Student: The target is the DUF7878 domain-containing protein from Chitinophaga: MVKITFQITDTPTADTGLDALAYMEGDMQIHLHNTLFVSLPRTLLLDFAGFAQRWLDNHETSPSAYLPMNQEEAVLSIEKAGAGHYRITAANAEKGDFPPVKEEHVAEAFAKFLDELEKELRK

The starting nanobody, numbered sequentially, is: EVQLVESGGGLVQPGGSLRLSCVGSGRDSDMLFAGWYRQAPGQEPEFLARILLLDTTDYADSVKGRFTISRDLAKSTVYLQMDYLKPEDTAVYYCNAFLSGDGVVAWGQGTQVTVSS

Predicted structure:
């Protein structure tokens, strides 16, 4: 099971449309199997949305690593670990055993993240 | 490098229709969020429509029911269908989009729409 949660921490000032959205930051948490796996503070949420959408579209044809535009190293990686299963790794992951997750659980979590983010953008 | 180019503007009679296009040169997912705006001489820019994640749309009250935003990700194109045009719709129309590959919001150069009475 994969669950992604976030809290918006830096709301853009004044009504500039998509320009304001580009600066929106949030603290993200990813839980694997109901256990906190990683916290990603001060994440550009639209930047991560782009990564999530690309994974949903084409995860078979490209490396699945999230490299935030303001960083030199990937923060999060999703690597195939058997048929229909993926191993999620992160530089600042919590200590513990995090077995591979099913493809459909990653897809569900990304789709839900995108849906929840869109609801926040409409407020 | 991804660039945005608007087209489809021109002169149209009141009650007519136009379809504007906004073409990006990037990958299909590069136009994750997109919007249309207009500015008439001497006025502030006005938001018209935007298309968001999962193709959810949002419209300004002034154009709701007359304008329709859509996109074709395979062509990296966002459209604005404008129906029942009025002289007050005369303006330069701009698109913008969040280009996820570049992590920036880009703007087009604008296309003139003139509705002559």
């Amino acid at each position: 099971m994969v669950k992604i949660t976030f809290q918006i921490t830096d709301t853009p000032t004044a009504d500039t449309g998509l320009d304001a959205l580009a600066y929106m930051e949030g603290d993200m948490q990813i839980h694997l199997h109901n256990t906190l796996f990683v916290s990603l503070p001060r994440t550009l949420l639209l930047d991560f949305a782009g990564f999530a959408q690309r994974w949903l579209d084409n995860h078979e044809t490209s490396p699945s690593a999230y490299l935030p535009m303001n960083q030199e190293e990937a923060v999060l990686s999703i690597e195939k670990a058997g048929a229909g299963h993926y191993r999620i790794t992160a530089a600042n992951a919590e200590k513990g055993d995090f077995p591979p997750v099913k493809e459909e659980h990653v897809a569900e979590a990304f789709a839900k993240f995108l849906d929840e983010l869109e609801k926040e953008l409409r407020k | 490098e991804v660039q945005l180019v608007e087209s489809g503007g021109g002169l149209v009679q009141p009650g007519g229709s136009l379809r504007l296009s906004c073409v990006g040169s990037g990958r299909d997912s590069d136009m994750l969020f997109a919007g249309w705006y207009r500015q008439a001489p001497g006025q502030e820019p006005e938001f018209l429509a935007r298309i968001l994640l999962l193709d959810t749309t949002d419209y300004a009250d002034s154009v709701k029911g007359r304008f329709t935003i859509s996109r074709d990700l395979a062509k990296s194109t966002v459209y604005l269908q404008m129906d029942y045009l009025k002289p007050e719709d005369t303006a330069v129309y701009y698109c913008n989009a969040f280009l996820s590959g570049d992590g920036v919001v880009a703007w087009g150069q604008g296309t003139q729409v003139t509705v002559s009475s």

Tutor: The structures and binding changes we discuss all come from computation, not measurement.

Student: Trial 1 swaps S100L in the binder's CDR3. What does the serine touch, and how does leucine fare?

Tutor: The starting design has no reliable placement on the target, so the serine has no contacts to name. The swap is a predicted loss. The variant's placement is just as uncertain, which leaves the reason open.

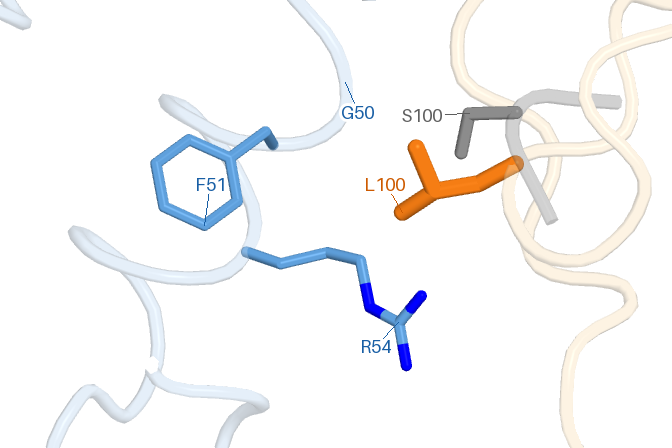
S100L near target G50, F51 and R54, with the old side chain gray, the new one orange and target residues blue, as in every close-up. These views use one predicted model apiece and draw its polar contacts as dashes; the text follows the consensus of the predictions, so the two can differ.

Student: Trial 2 returns to the start and makes T56S in CDR2, another position without known contacts.

Tutor: It is predicted to be neutral. Serine keeps the hydroxyl and drops a methyl group, and the binder still has no settled position.

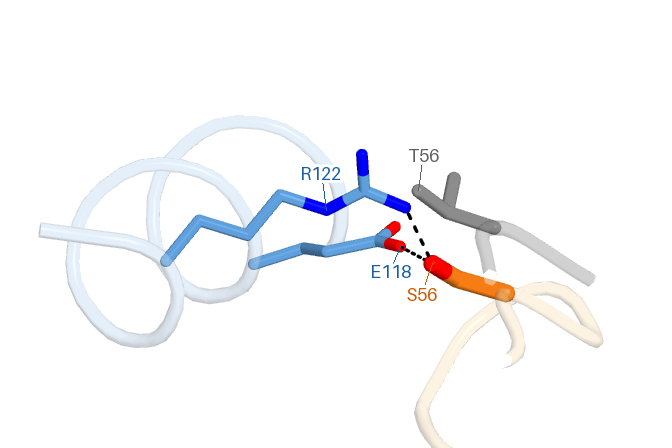
T56S with target E118 and R122.

Student: Trial 3 pairs L52Y in CDR2 with S100W, replacing two residues that have no established partners. What happens?

Tutor: The pair brings a predicted gain and becomes the running best, now with a defined binding pose. Binder Y52 lies against target E118, L121 and R122. Binder W100 rests on target D47, G50, F51 and R54 and hydrogen-bonds to the D47 backbone. Broad rings plausibly suit these helical surfaces, especially where glycine leaves room, but neither swap can take the credit alone.

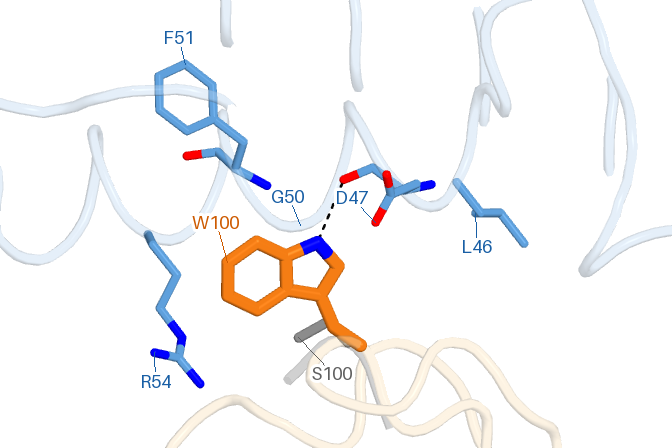
S100W with target L46, D47, G50, F51 and R54.

Student: Trial 4 combines L54F and G103A. Binder L54, in CDR2, contacts target L114, D115 and E118, with a backbone hydrogen bond to E118. G103, in CDR3, only grazes target Y23 and M69.

Tutor: This variant is expected to be a much weaker binder, and its pose becomes uncertain. Both swaps add bulk, and this trial cannot separate their effects.

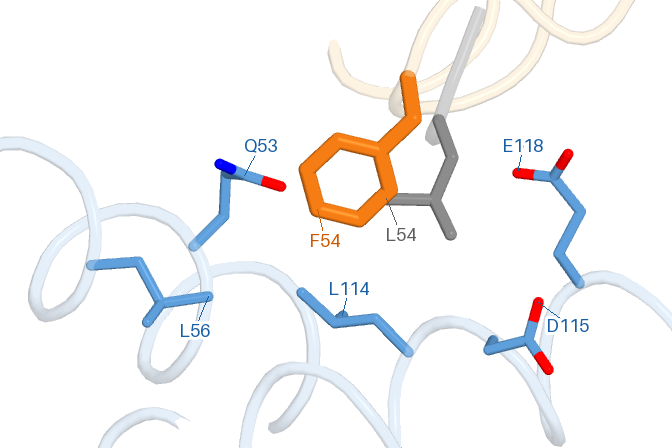
L54F, laid onto the earlier design's pose, with target Q53, L56, L114, D115 and E118.

Student: In trial 5 the swap is L53H. This CDR2 leucine sits against target L46, L117 and L121, while its backbone hydrogen-bonds to E118.

Tutor: Histidine is predicted to be deleterious, and no dependable pose remains. Those target leucines form a greasy patch, which a small polar ring probably covers poorly.

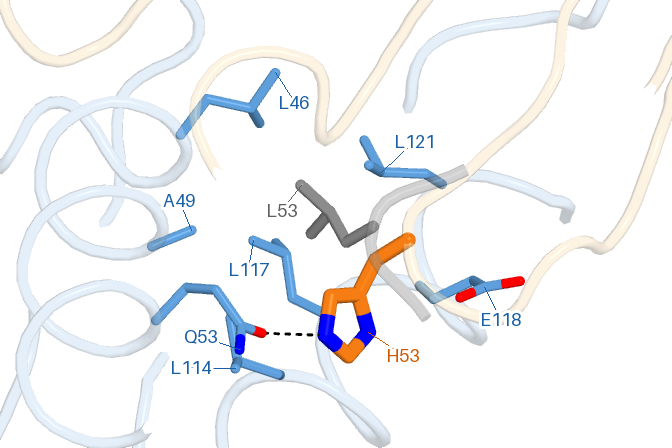
L53H with target L46, A49, Q53, L114, L117, E118 and L121.

Student: What about L54G in trial 6, which removes the side chain lying along target L114, D115 and E118?

Tutor: That is a large predicted loss, again without a trustworthy pose. Glycine gives up the packing and may also loosen the backbone that bonds to E118.

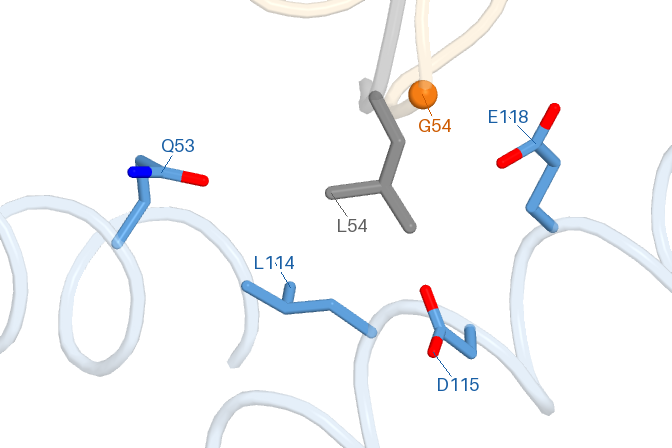
L54G with target Q53, L114, D115 and E118.

Student: Trial 7 tries D58Q in CDR2, where the aspartate forms a salt bridge with target R122.

Tutor: The variant is predicted to bind more weakly and cannot be placed with confidence. Glutamine can hydrogen-bond but carries no charge, so the missing attraction to arginine is the likely cause.

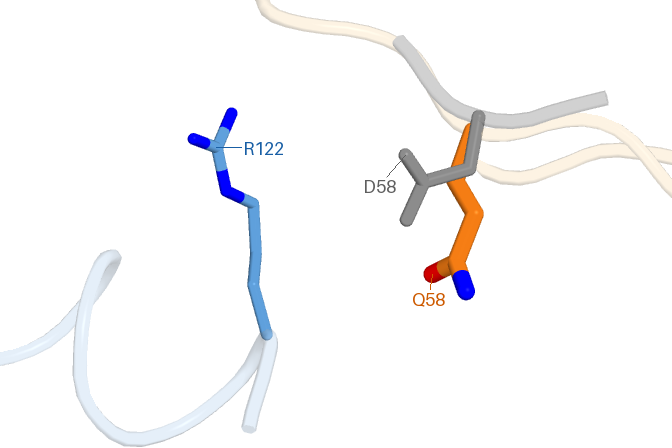
D58Q with target R122.

Student: Trial 8 makes L54F by itself, at the leucine beside target L114, D115 and E118. How does it do?

Tutor: It gives a large predicted loss and an uncertain pose, so G103A is not needed to explain trial 4. Since glycine also fares badly, the site seems to need a particular size and shape.

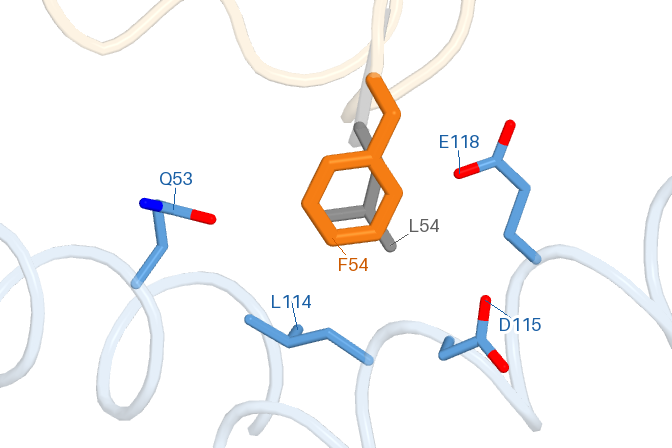
L54F with target Q53, L114, D115 and E118.

Student: Trial 9 is F98W in CDR3. The phenylalanine touches target A22 and L46.

Tutor: Expect a weaker binder. Tryptophan keeps those partners and reaches target D47, but binder L53 comes away from target L46, L117 and L121. The larger ring may shift the binder enough to disturb packing elsewhere.

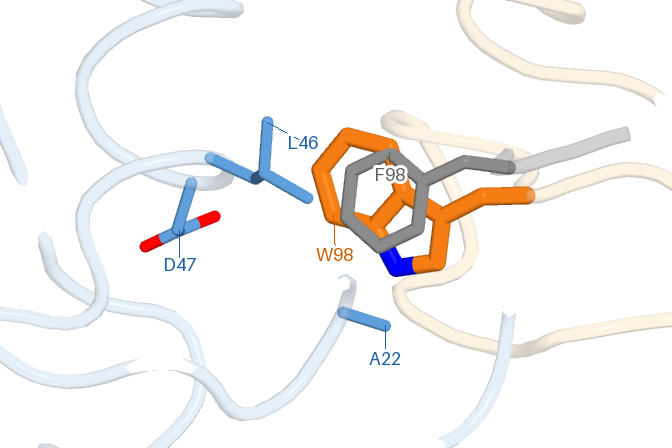
F98W with target A22, L46 and D47.

Student: Trial 10 makes L53Y, replacing the leucine on target L46, L117 and L121 whose backbone bonds to E118.

Tutor: This swap is predicted to be beneficial and joins the running best. Tyrosine contacts target L46, L114 and E118, keeps the backbone bond, and adds hydrogen bonds to the backbone of L114 and E118. Compared with histidine, it probably offers a better nonpolar face and a longer reach to polar partners.

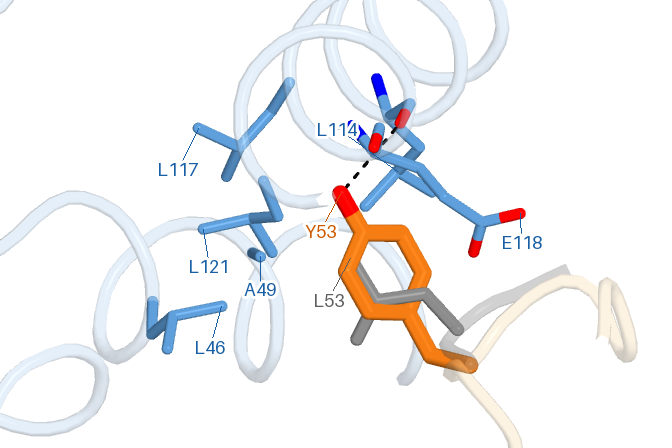
L53Y with target L46, A49, L114, L117, E118 and L121.

Student: Trial 11 turns to CDR1 with F33I. The ring there meets target L18, L21 and L46.

Tutor: The design is predicted to bind much more tightly, and I33 is carried forward. Isoleucine keeps L18 and L46, while binder R50 takes over target L21 and binder F98 reaches target M69. A smaller hydrophobic side chain may let its neighbors settle closer.

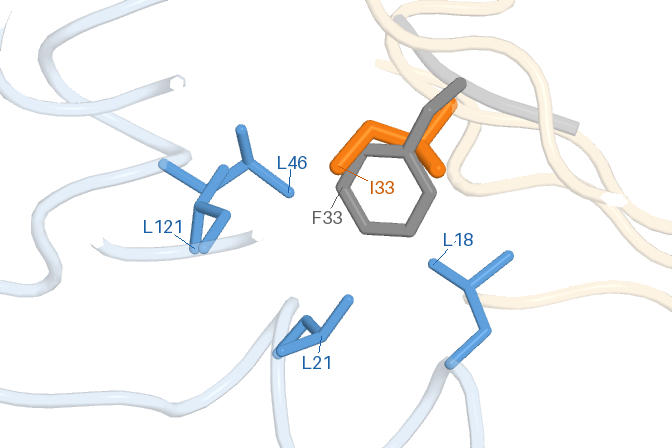
F33I with target L18, L21, L46 and L121.

Student: In trial 12, Y52F takes the hydroxyl off the ring lying against target E118, L121 and R122. Does that matter?

Tutor: Predicted binding is essentially unchanged, so the running best keeps tyrosine. Phenylalanine touches the same residues, suggesting that the ring does the work.

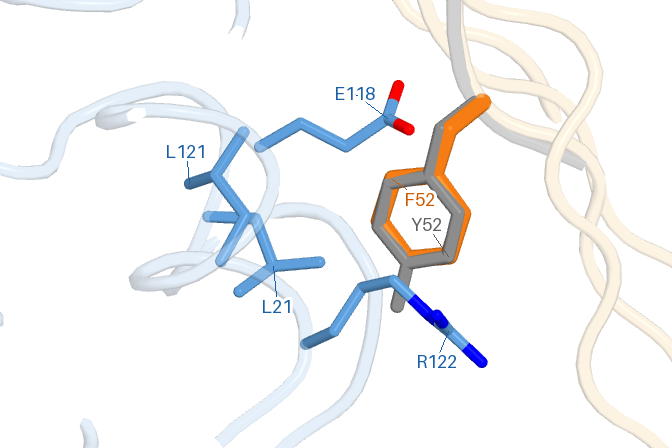
Y52F with target L21, E118, L121 and R122.

Student: Trial 13 is V105F, at a CDR3 valine that contacts target L18 and D19.

Tutor: The result is a predicted loss. The ring keeps those partners and adds target L21, A22 and L46, but binder L32 and Y53 lose L46, and binder R50 loses L21. It seems to compete for surface that other binder residues already cover.

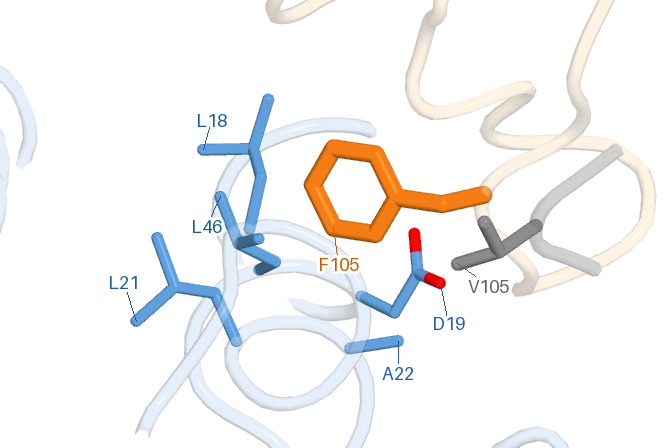
V105F with target L18, D19, L21, A22 and L46.

Student: Trial 14 tries L54H. In the running best, this leucine rests on target D115 and E118 and keeps its backbone bond to E118.

Tutor: Histidine is predicted to be strongly deleterious. It touches only target L114, and although binder L32 gains target A49, binder Y53 loses L46 and its own backbone's bond to E118. Binder F98 also leaves target M69. Like phenylalanine, this ring may be the wrong shape to keep CDR2 seated.

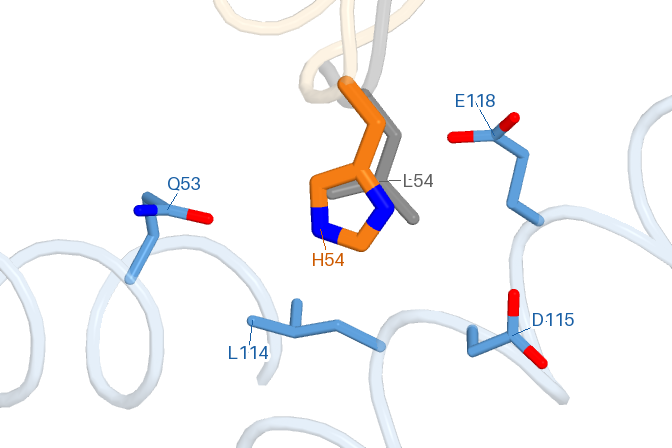
L54H with target Q53, L114, D115 and E118.

Student: Trial 15 joins Y52L with L54G. The tyrosine covers target E118, L121 and R122, and the leucine covers D115 and E118.

Tutor: Together they are expected to make a much weaker binder. L52 touches only E118, and G54 retains just the backbone bond. Binder Y53 gains target A49, but its backbone no longer bonds to E118. Thinner packing on this helix is a plausible cause, though L54G is already costly alone, so the share of Y52L is unknown.

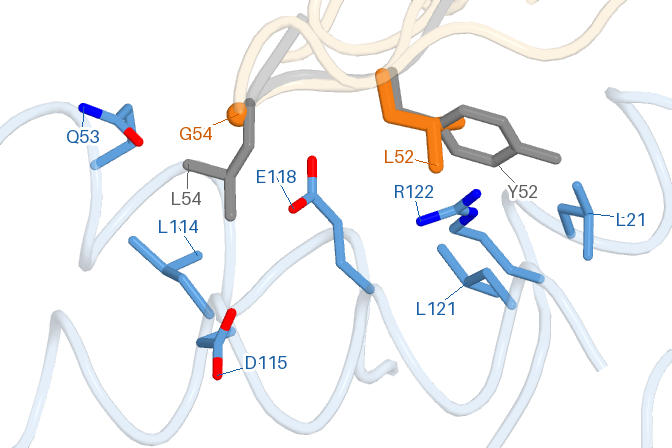
Y52L and L54G with target L21, Q53, L114, D115, E118, L121 and R122.

Student: Trial 16 makes Y52G alone, removing the ring from target E118, L121 and R122.

Tutor: The predicted loss is large. Glycine makes no lasting contact. Binder T56 moves against E118, but the backbone bonds from binder Y53 and L54 to E118, and from binder T57 to R122, disappear. With phenylalanine tolerated, the ring appears to hold the loop in position for those bonds.

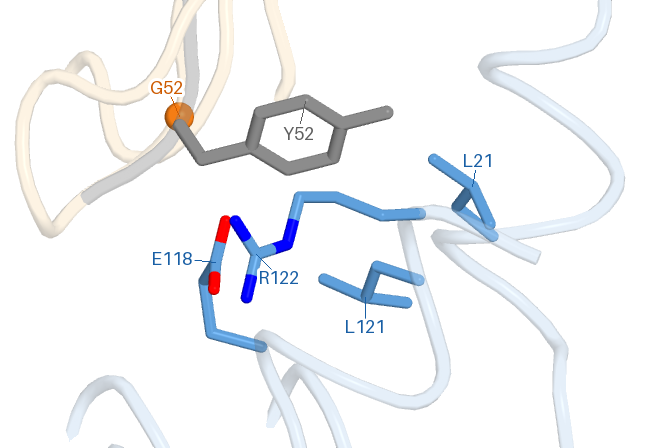
Y52G with target L21, E118, L121 and R122.

Student: What does F98M do in trial 17? The phenylalanine now contacts target L18, A22, L46 and M69.

Tutor: That variant is predicted to bind far more weakly. Methionine trades M69 for target L21, which binder R50 loses. Binder T56 gains target E118, but binder W100 loses its hydrogen bonds to target D47. With tryptophan also unfavorable, CDR3 probably depends on a rigid ring of phenylalanine's size.

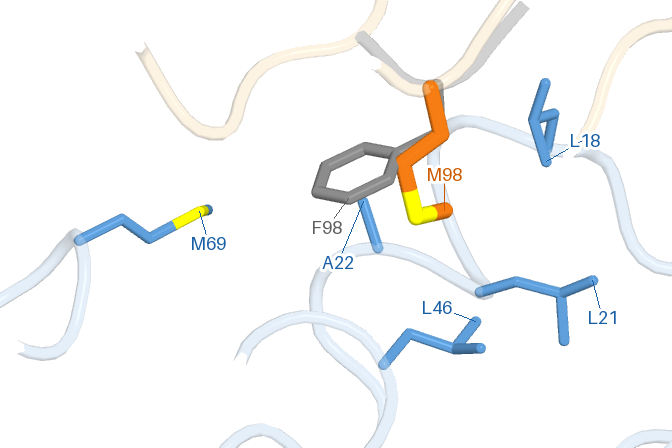
F98M with target L18, L21, A22, L46 and M69.

Student: Trial 18 combines L32G and I33V in CDR1. Binder L32 touches target L46 and G50, and I33 touches L18 and L46.

Tutor: The pair is predicted to be deleterious. Valine keeps isoleucine's partners, while glycine has no stable contact. Binder W100 gains target A49 and Q53 but loses its bond to the D47 backbone. The salt bridge from binder D30 to target R54 also goes, as does binder F98's contact with M69. The missing leucine may be responsible, but the swaps are not tested separately.

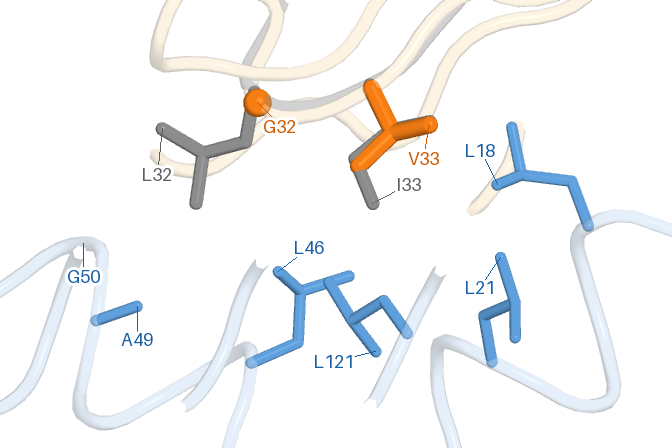
L32G and I33V with target L18, L21, L46, A49, G50 and L121.

Student: Which design comes out best overall?

Tutor: The one from trial 11, carrying F33I, L52Y, L53Y and S100W. It has a confidently modelled interface and is expected to be a much stronger binder than the start: EVQLVESGGGLVQPGGSLRLSCVGSGRDSDMLIAGWYRQAPGQEPEFLARIYYLDTTDYADSVKGRFTISRDLAKSTVYLQMDYLKPEDTAVYYCNAFLWGDGVVAWGQGTQVTVSS

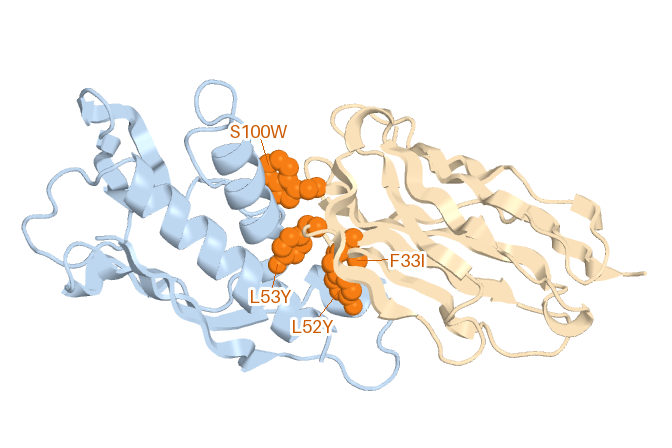
The final complex, with the target pale blue, the binder pale orange and side chains that differ from the start as orange spheres.

Student: So what does this target want from a binder?

Tutor: The predictions favor well-fitted hydrophobic side chains over target L18, A22 and L46: isoleucine at binder position 33 and phenylalanine at 98, flanked by leucine at 32 and valine at 105. Binder W100 covers target D47, G50, F51 and R54, though its contribution is never isolated.

Along the target helix from L114 to R122, they favor tyrosine or phenylalanine at binder 52, tyrosine at 53 and leucine at 54, supporting backbone hydrogen bonds to E118 and R122. Acidic residues meet the target's arginines: binder D58 pairs with R122, while binder D28 and D30, untested here, pair with R54.

They argue against glycine at binder 52 or 54, histidine at 53, rings at 54, methionine at 98, losing the charge at 58, and extra bulk at 33, 98 or 105. A side chain that touches more of the target can still lower predicted binding if it displaces its neighbors.